Engineer: A histidine on one of the target's helices stands out at this site, near a run of strand residues. The target is a thioesterase domain-containing protein from Aquificota, possibly a single domain of it.

Target sequence: MIYSRKVFFYETDAQGIVHHSNYPRYFEEARGYFLEKNGLPYEKVRDELKLDVVLLELIVKYKKFLKFGDIFYIKMYPKVLNKYFFKFEYILTNQNNNIICTGETKHCFVKKENKKMLSIPKEFLRIIEQNTIR

The starting design, an 81-residue minibinder: GDAELRIRMDLEPDDDGDGEFVPPPPPESDGSIDVEALLRAFLSLNGASVISITRVSDDEYRALVVIDGRTRTYTFTVEVS

Here is the predicted structure of the unmutated complex.
Amino acid sequence: MIYSRKVFFYETDAQGIVHHSNYPRYFEEARGYFLEKNGLPYEKVRDELKLDVVLLELIVKYKKFLKFGDIFYIKMYPKVLNKYFFKFEYILTNQNNNIICTGETKHCFVKKENKKMLSIPKEFLRIIEQNTIR
Amino acid sequence: GDAELRIRMDLEPDDDGDGEFVPPPPPESDGSIDVEALLRAFLSLNGASVISITRVSDDEYRALVVIDGRTRTYTFTVEVS
Repeated sequence: MIYSRKVFFYETDAQGIVHHSNYPRYFEEARGYFLEKNGLPYEKVRDELKLDVVLLELIVKYKKFLKFGDIFYIKMYPKVLNKYFFKFEYILTNQNNNIICTGETKHCFVKKENKKMLSIPKEFLRIIEQNTIR
Repeated sequence: GDAELRIRMDLEPDDDGDGEFVPPPPPESDGSIDVEALLRAFLSLNGASVISITRVSDDEYRALVVIDGRTRTYTFTVEVS
């Protein structure tokens, strides 16, 4: 599954370069897209399951730049680490298939009510299993 | 060359133990990675509004935030290579 869109003007500096702090936000967009396409949109997690997804760790390997007018593409790879933790790996490319950056985010679920950590919900594990290429 | 950023948020409770206030290190950071901007993005993605971010040591940061209407402190390990 690939998430893509065009770089917006407000994401760039005076030289038309996307600031490096925007790439984690692009990763979040890809996560939201993935969850929605698999029938577990973020609002369902929050409102029906009463859970929040916490971002615990972020890794970004910067290789090249995106510029205003570029189209970026994110391939995302989910992985279960253990009973409590899961991660996503990201490969971000431009319209010329150049790798711009790669990344990794680590997450857990918490109860919305009290922020206590829970094991990964079975519904989420099913989605990961259905989308694992490993 | 390529740059790598790692940010880890510490979930363990704020231990009141040996955490000393360390003066901010000199502003000798490489301008290619803006760690504070990345920490602000990271915290925003967790639904937090940042009050302040303080560098405690070479790789340790502390953020004072508002999340869910409450003030909280988070500690981060940040590595740039």

How do they meet?

Analyst: That histidine is H20, beside the binder's loop at positions 32 to 34. The binder's first strand pairs with the target's strand from L56 to Y62, and its helix lies across the target's P24 and L55. All structures and outcomes here are computed, with each verdict coming from a prediction rather than an experiment.

Engineer: The first candidate changes the binder's I to V at position 7 and F to M at position 42. How does it fare?

Analyst: It ranks far worse than the starting design, our baseline. Strand residue 7 keeps its backbone hydrogen bond to the target's L58, but neither valine nor the helix's new methionine packs against that leucine as before. Uncovering L58 may be the cost, though the changes can't be separated.

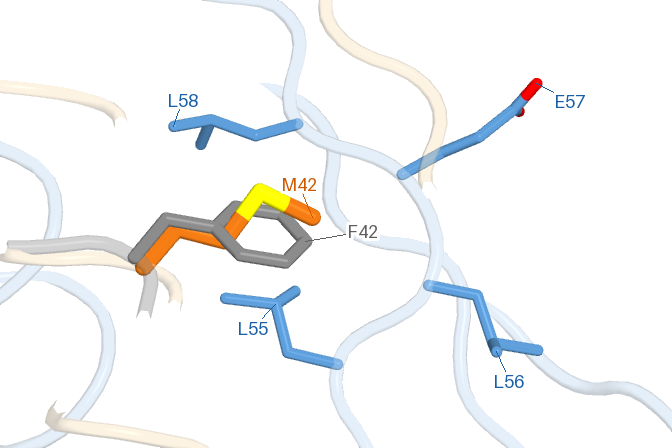
F to M at position 42 near the target's L55 to L58, with the old side chain gray, the new one orange and target residues blue. Throughout, dashed lines are the polar contacts of just the one model drawn; the discussion ignores those that don't recur across predictions.

Engineer: What about A to V at position 3 with M to Y at position 9?

Analyst: The pair is predicted to be strongly deleterious. Both strand positions keep their backbone bonds, and valine adds contact with the target's Y62. Tyrosine rests against the target's V54, whereas methionine lay against L56. The added bulk may suit this strand poorly.

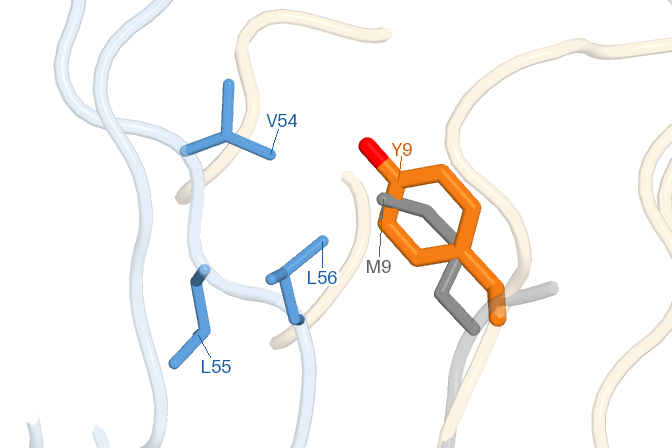
M to Y at position 9, with the target's V54, L55 and L56.

Engineer: And E to D at position 4, plus A to P at position 37?

Analyst: That ranks worse. The shorter aspartate still meets the target's K61 but no longer reaches I59. Proline presses against the target's H19, which alanine only grazed. Lost reach or proline's constraint on the binder helix could be responsible.

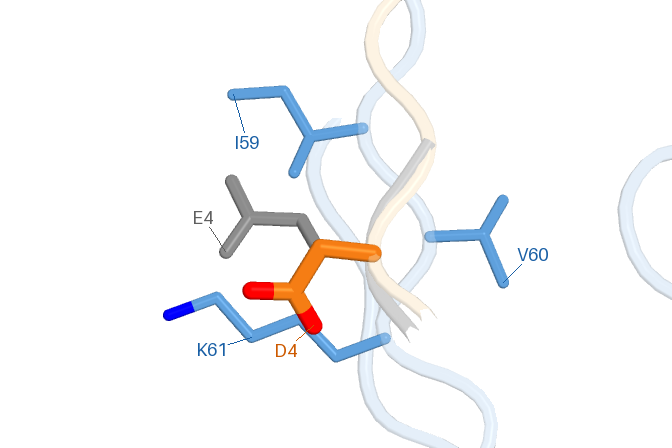
E to D at position 4, beside the target's I59, V60 and K61.

Engineer: What does L to R at position 45 do?

Analyst: It is computed to be highly unfavorable. Leucine sits on the binder helix against the target's P24, E28 and L55. With arginine, the binder can't be placed reliably, so its contacts are unknown. A long, charged side chain probably fits this partly nonpolar patch badly.

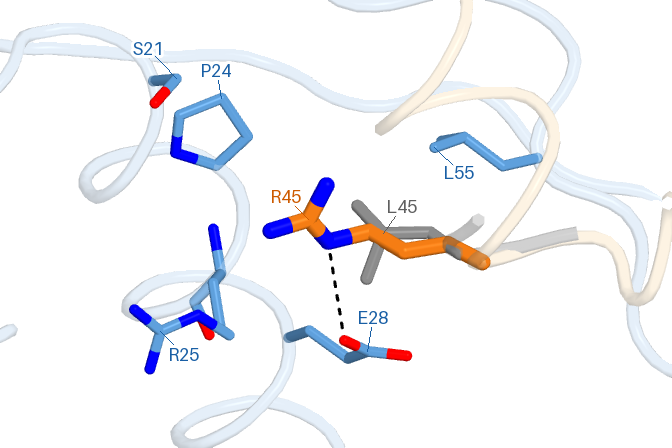
L to R at position 45, with the target's S21, P24, R25, E28 and L55.

Engineer: Suppose the loop takes I to L at position 33 and D to Y at position 34?

Analyst: The candidate ranks far worse. Tyrosine preserves the backbone hydrogen bond to the target's H20 and also leans against it. Leucine, however, loses isoleucine's contact with the target's Y62, a possible cause.

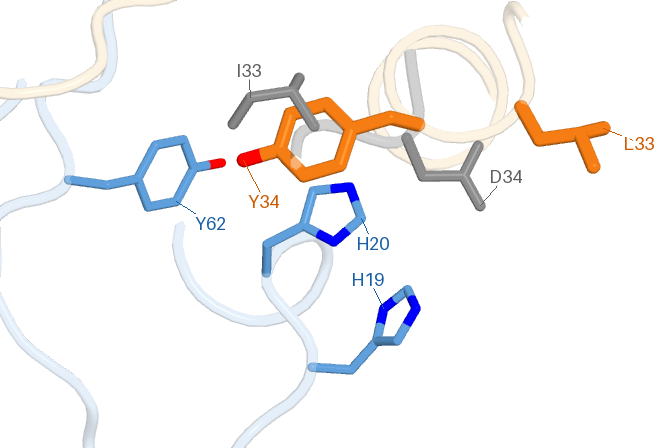
D to Y at position 34 and I to L at position 33, near the target's H19, H20 and Y62.

Engineer: How about D to F at position 2 with N to Q at position 46?

Analyst: Together they are predicted to be severely deleterious. Phenylalanine spreads along the target's Y62 to F65 but gives up the salt bridge to K63. Glutamine retains asparagine's hydrogen bond to the target's L55 backbone, while the binder's L45 slips off L55. The missing charge pair or a shifted helix might explain it.

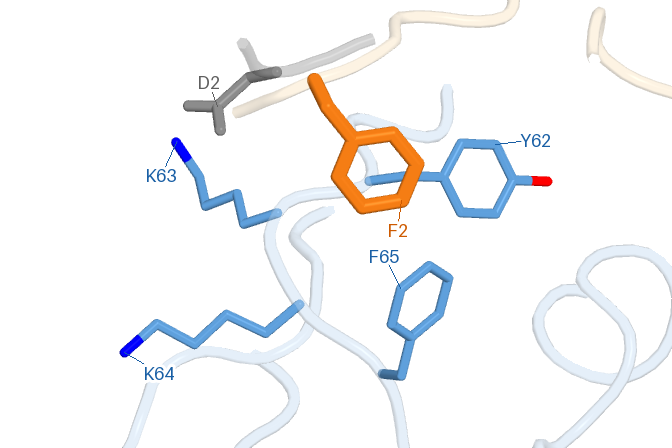
D to F at position 2, alongside the target's Y62, K63, K64 and F65.

Engineer: And S to G at position 32?

Analyst: This change is predicted to be beneficial and becomes part of the baseline. Serine's backbone hydrogen bond to the target's H20 disappears, and glycine only brushes that residue, so its contacts don't explain the gain. Perhaps glycine lets the loop adopt a more comfortable shape.

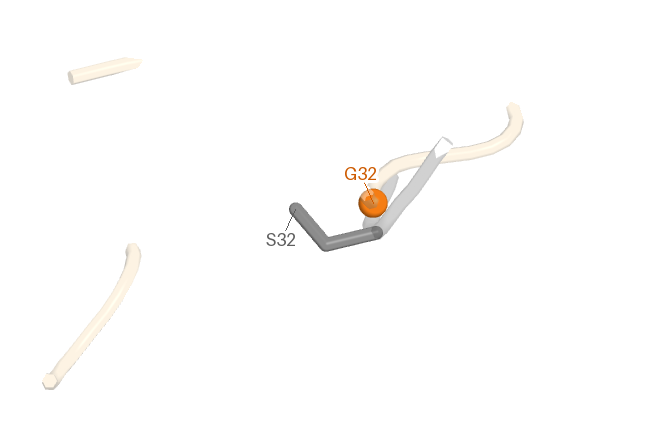
S to G at position 32, with no target residue near enough to draw.

Engineer: What happens with M to F at position 9?

Analyst: It ranks far below the new baseline. The backbone bond to the target's L56 stays, and the ring adds packing against V54 and L56, so lost contacts don't account for it. Together with the tyrosine candidate, this suggests aromatic rings fit poorly here.

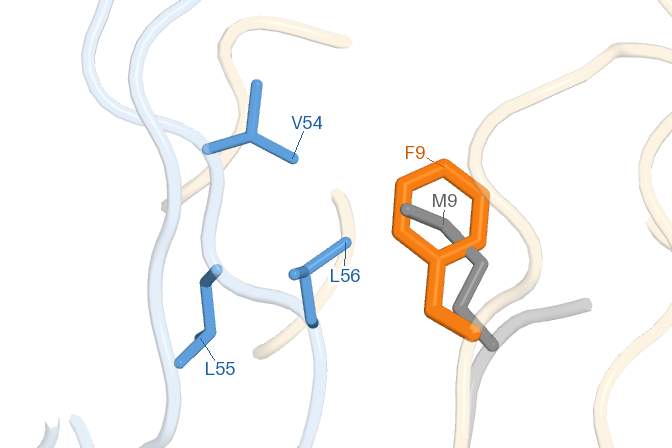
M to F at position 9, with the target's V54, L55 and L56.

Engineer: Then D to E at position 2 and L to I at position 45?

Analyst: The combination is computed to be favorable, and both changes join the baseline. Glutamate maintains the salt bridge to the target's K63, and isoleucine covers P24, E28 and L55 as leucine did. Longer reach or a snugger fit could help, but unchanged partners leave the credit unassigned.

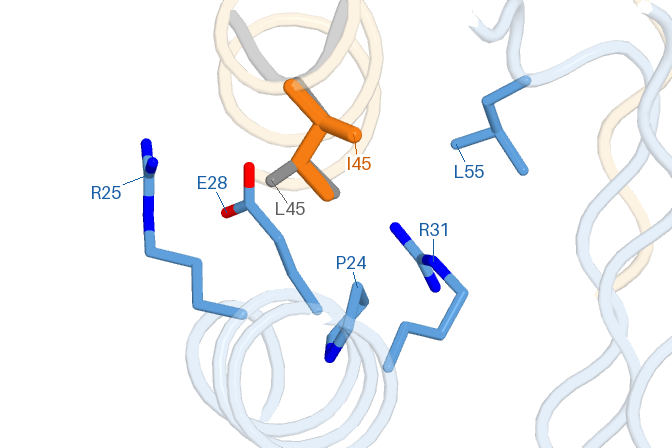
L to I at position 45, among the target's P24, R25, E28, R31 and L55.

Engineer: How does D to E at position 68 compare?

Analyst: It is predicted to be neutral, so the aspartate stays. Either acid in this loop forms a salt bridge with the target's K115 while sitting near the like-charged D52. Extra length apparently leaves that balance alone.

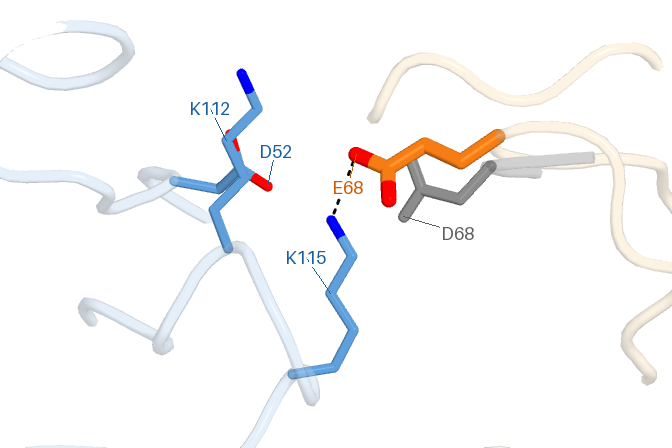
D to E at position 68, near the target's D52, K112 and K115.

Engineer: And R to Y at position 8?

Analyst: The ranking is about the same, and arginine remains. Both side chains lie against the target's E57, suggesting that this strand position doesn't depend on a positive charge.

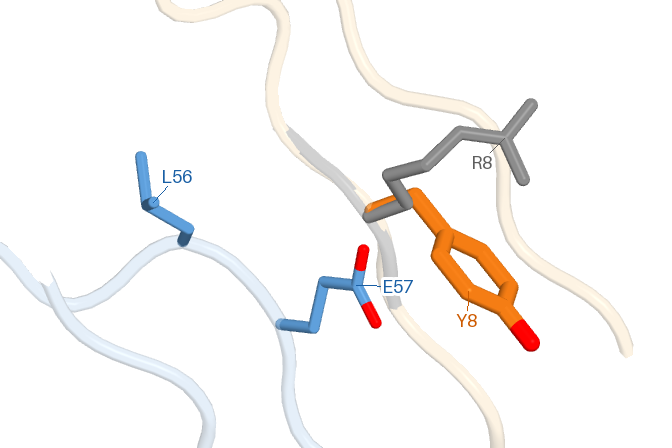
R to Y at position 8, beside the target's L56 and E57.

Engineer: What about F to L at position 42?

Analyst: That is computed to be very unfavorable. Phenylalanine spans the target's L55 through L58, while leucine reaches only L55 and L58. Methionine also covered less, so the broad ring seems to matter.

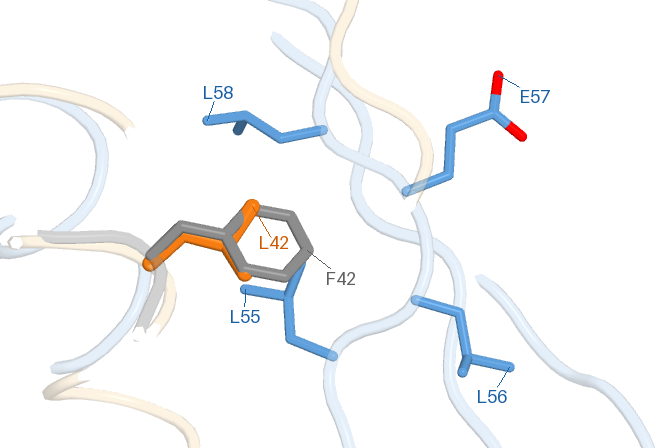
F to L at position 42, facing the target's L55 to L58.

Engineer: What comes of G to A at position 32 with I to E at position 45?

Analyst: The candidate ranks worse. Alanine, like glycine, hardly meets the target's H20. Glutamate gains a salt bridge to the target's R31 but leaves P24 and brings negative charge close to E28. The binder's S44 also loses its hydrogen bond to the target's R25. Repulsion may contribute, as may a stiffer loop.

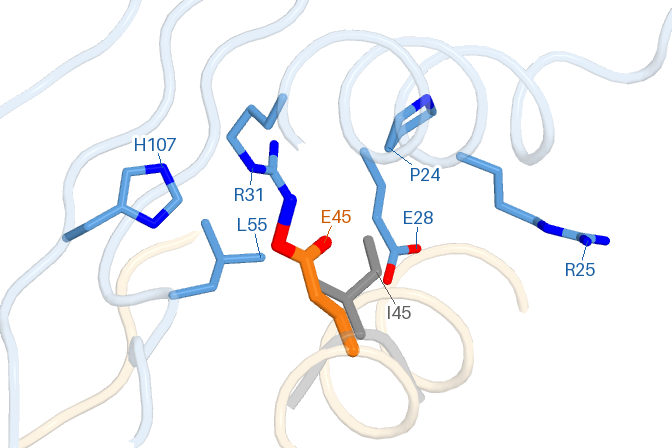
I to E at position 45, with the target's P24, R25, E28, R31, L55 and H107.

Engineer: And R to Q at position 6 plus R to A at position 40?

Analyst: They are predicted to be deleterious. Glutamine still lies against the target's I59, and helix position 40 only skims the target's R25 either way. The contacts offer no explanation.

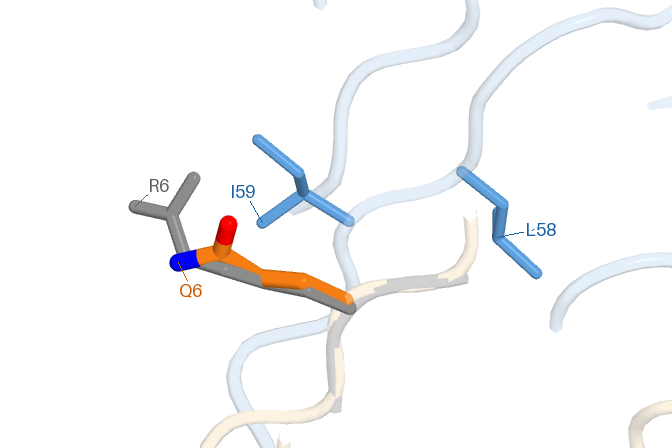
R to Q at position 6, near the target's L58 and I59.

Engineer: What about L to Q at position 5 with I to L at position 33?

Analyst: This pairing ranks much worse. Glutamine keeps the backbone bond to the target's V60 and gains a hydrogen bond to Y62. Leucine touches the target's H20 but loses Y62, and the binder's L38 comes away from the target's H20 and S21. The new polar contact seemingly can't offset the looser packing.

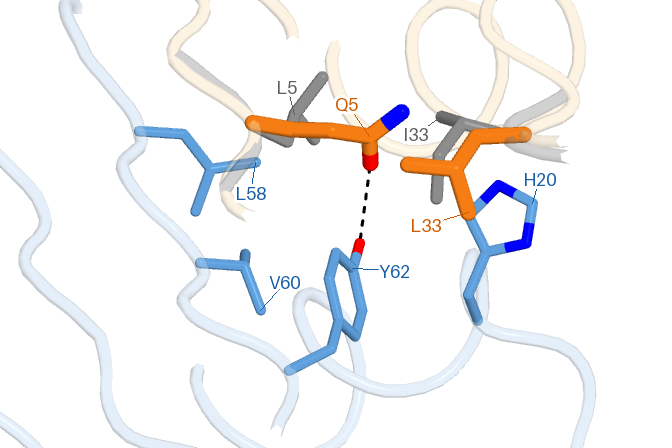
L to Q at position 5 and I to L at position 33, with the target's H20, L58, V60 and Y62.

Engineer: And I to L at position 33 with D to A at position 34?

Analyst: The outcome is computed to be unfavorable. Leucine holds neither the target's H20 nor Y62 consistently, and alanine loses the backbone bond to H20. Every candidate with leucine at 33 loses that position's Y62 contact and ranks worse, though each carries another change.

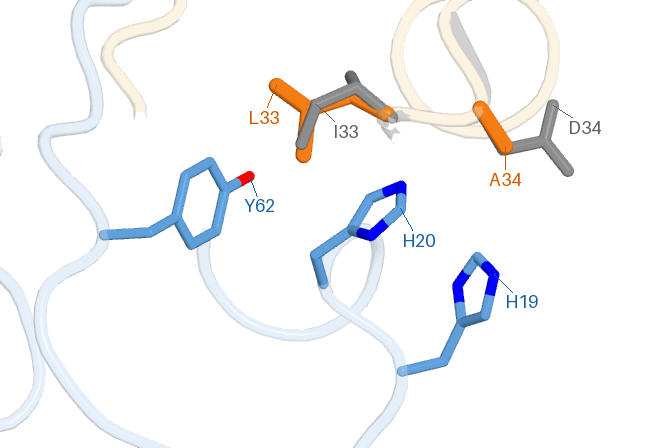
I to L at position 33 and D to A at position 34, near the target's H19, H20 and Y62.

Engineer: Which design comes out best overall?

Analyst: The one carrying D to E at position 2, S to G at position 32 and L to I at position 45. It ranks better than the start, with a confidently predicted interface.

Its sequence: GEAELRIRMDLEPDDDGDGEFVPPPPPESDGGIDVEALLRAFLSINGASVISITRVSDDEYRALVVIDGRTRTYTFTVEVS

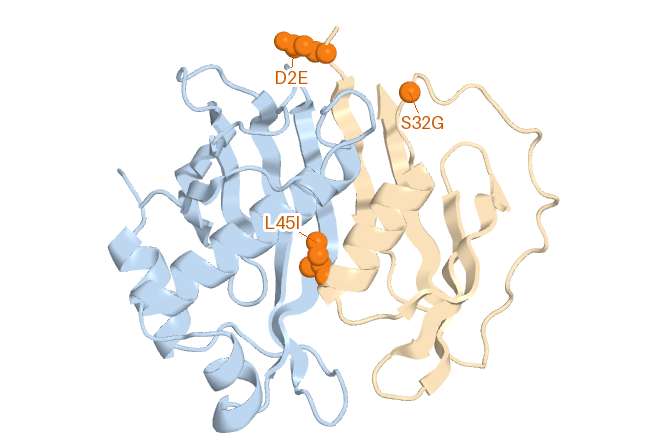
The final complex, with the target pale blue, the binder pale orange and the changed side chains as orange spheres.

Engineer: So what does this target want from a binder?

Analyst: The predictions favor a strand whose positions 3, 5, 7 and 9 pair with the target's backbone, keeping isoleucine at 7 and methionine at 9. They favor a helix with F42's ring across the target's L55 to L58, a branched nonpolar residue at 45, and L38 and N46 in support. Near the target's H20, they favor the binder's G32, I33 and D34. Acids at binder positions 2 and 68 meet the target's K63 and K115, while position 8 tolerates arginine or tyrosine.

They argue against aromatics at 9, smaller side chains at 42, charge at 45 and, less certainly, leucine at 33. Extra contacts alone don't ensure better predicted binding.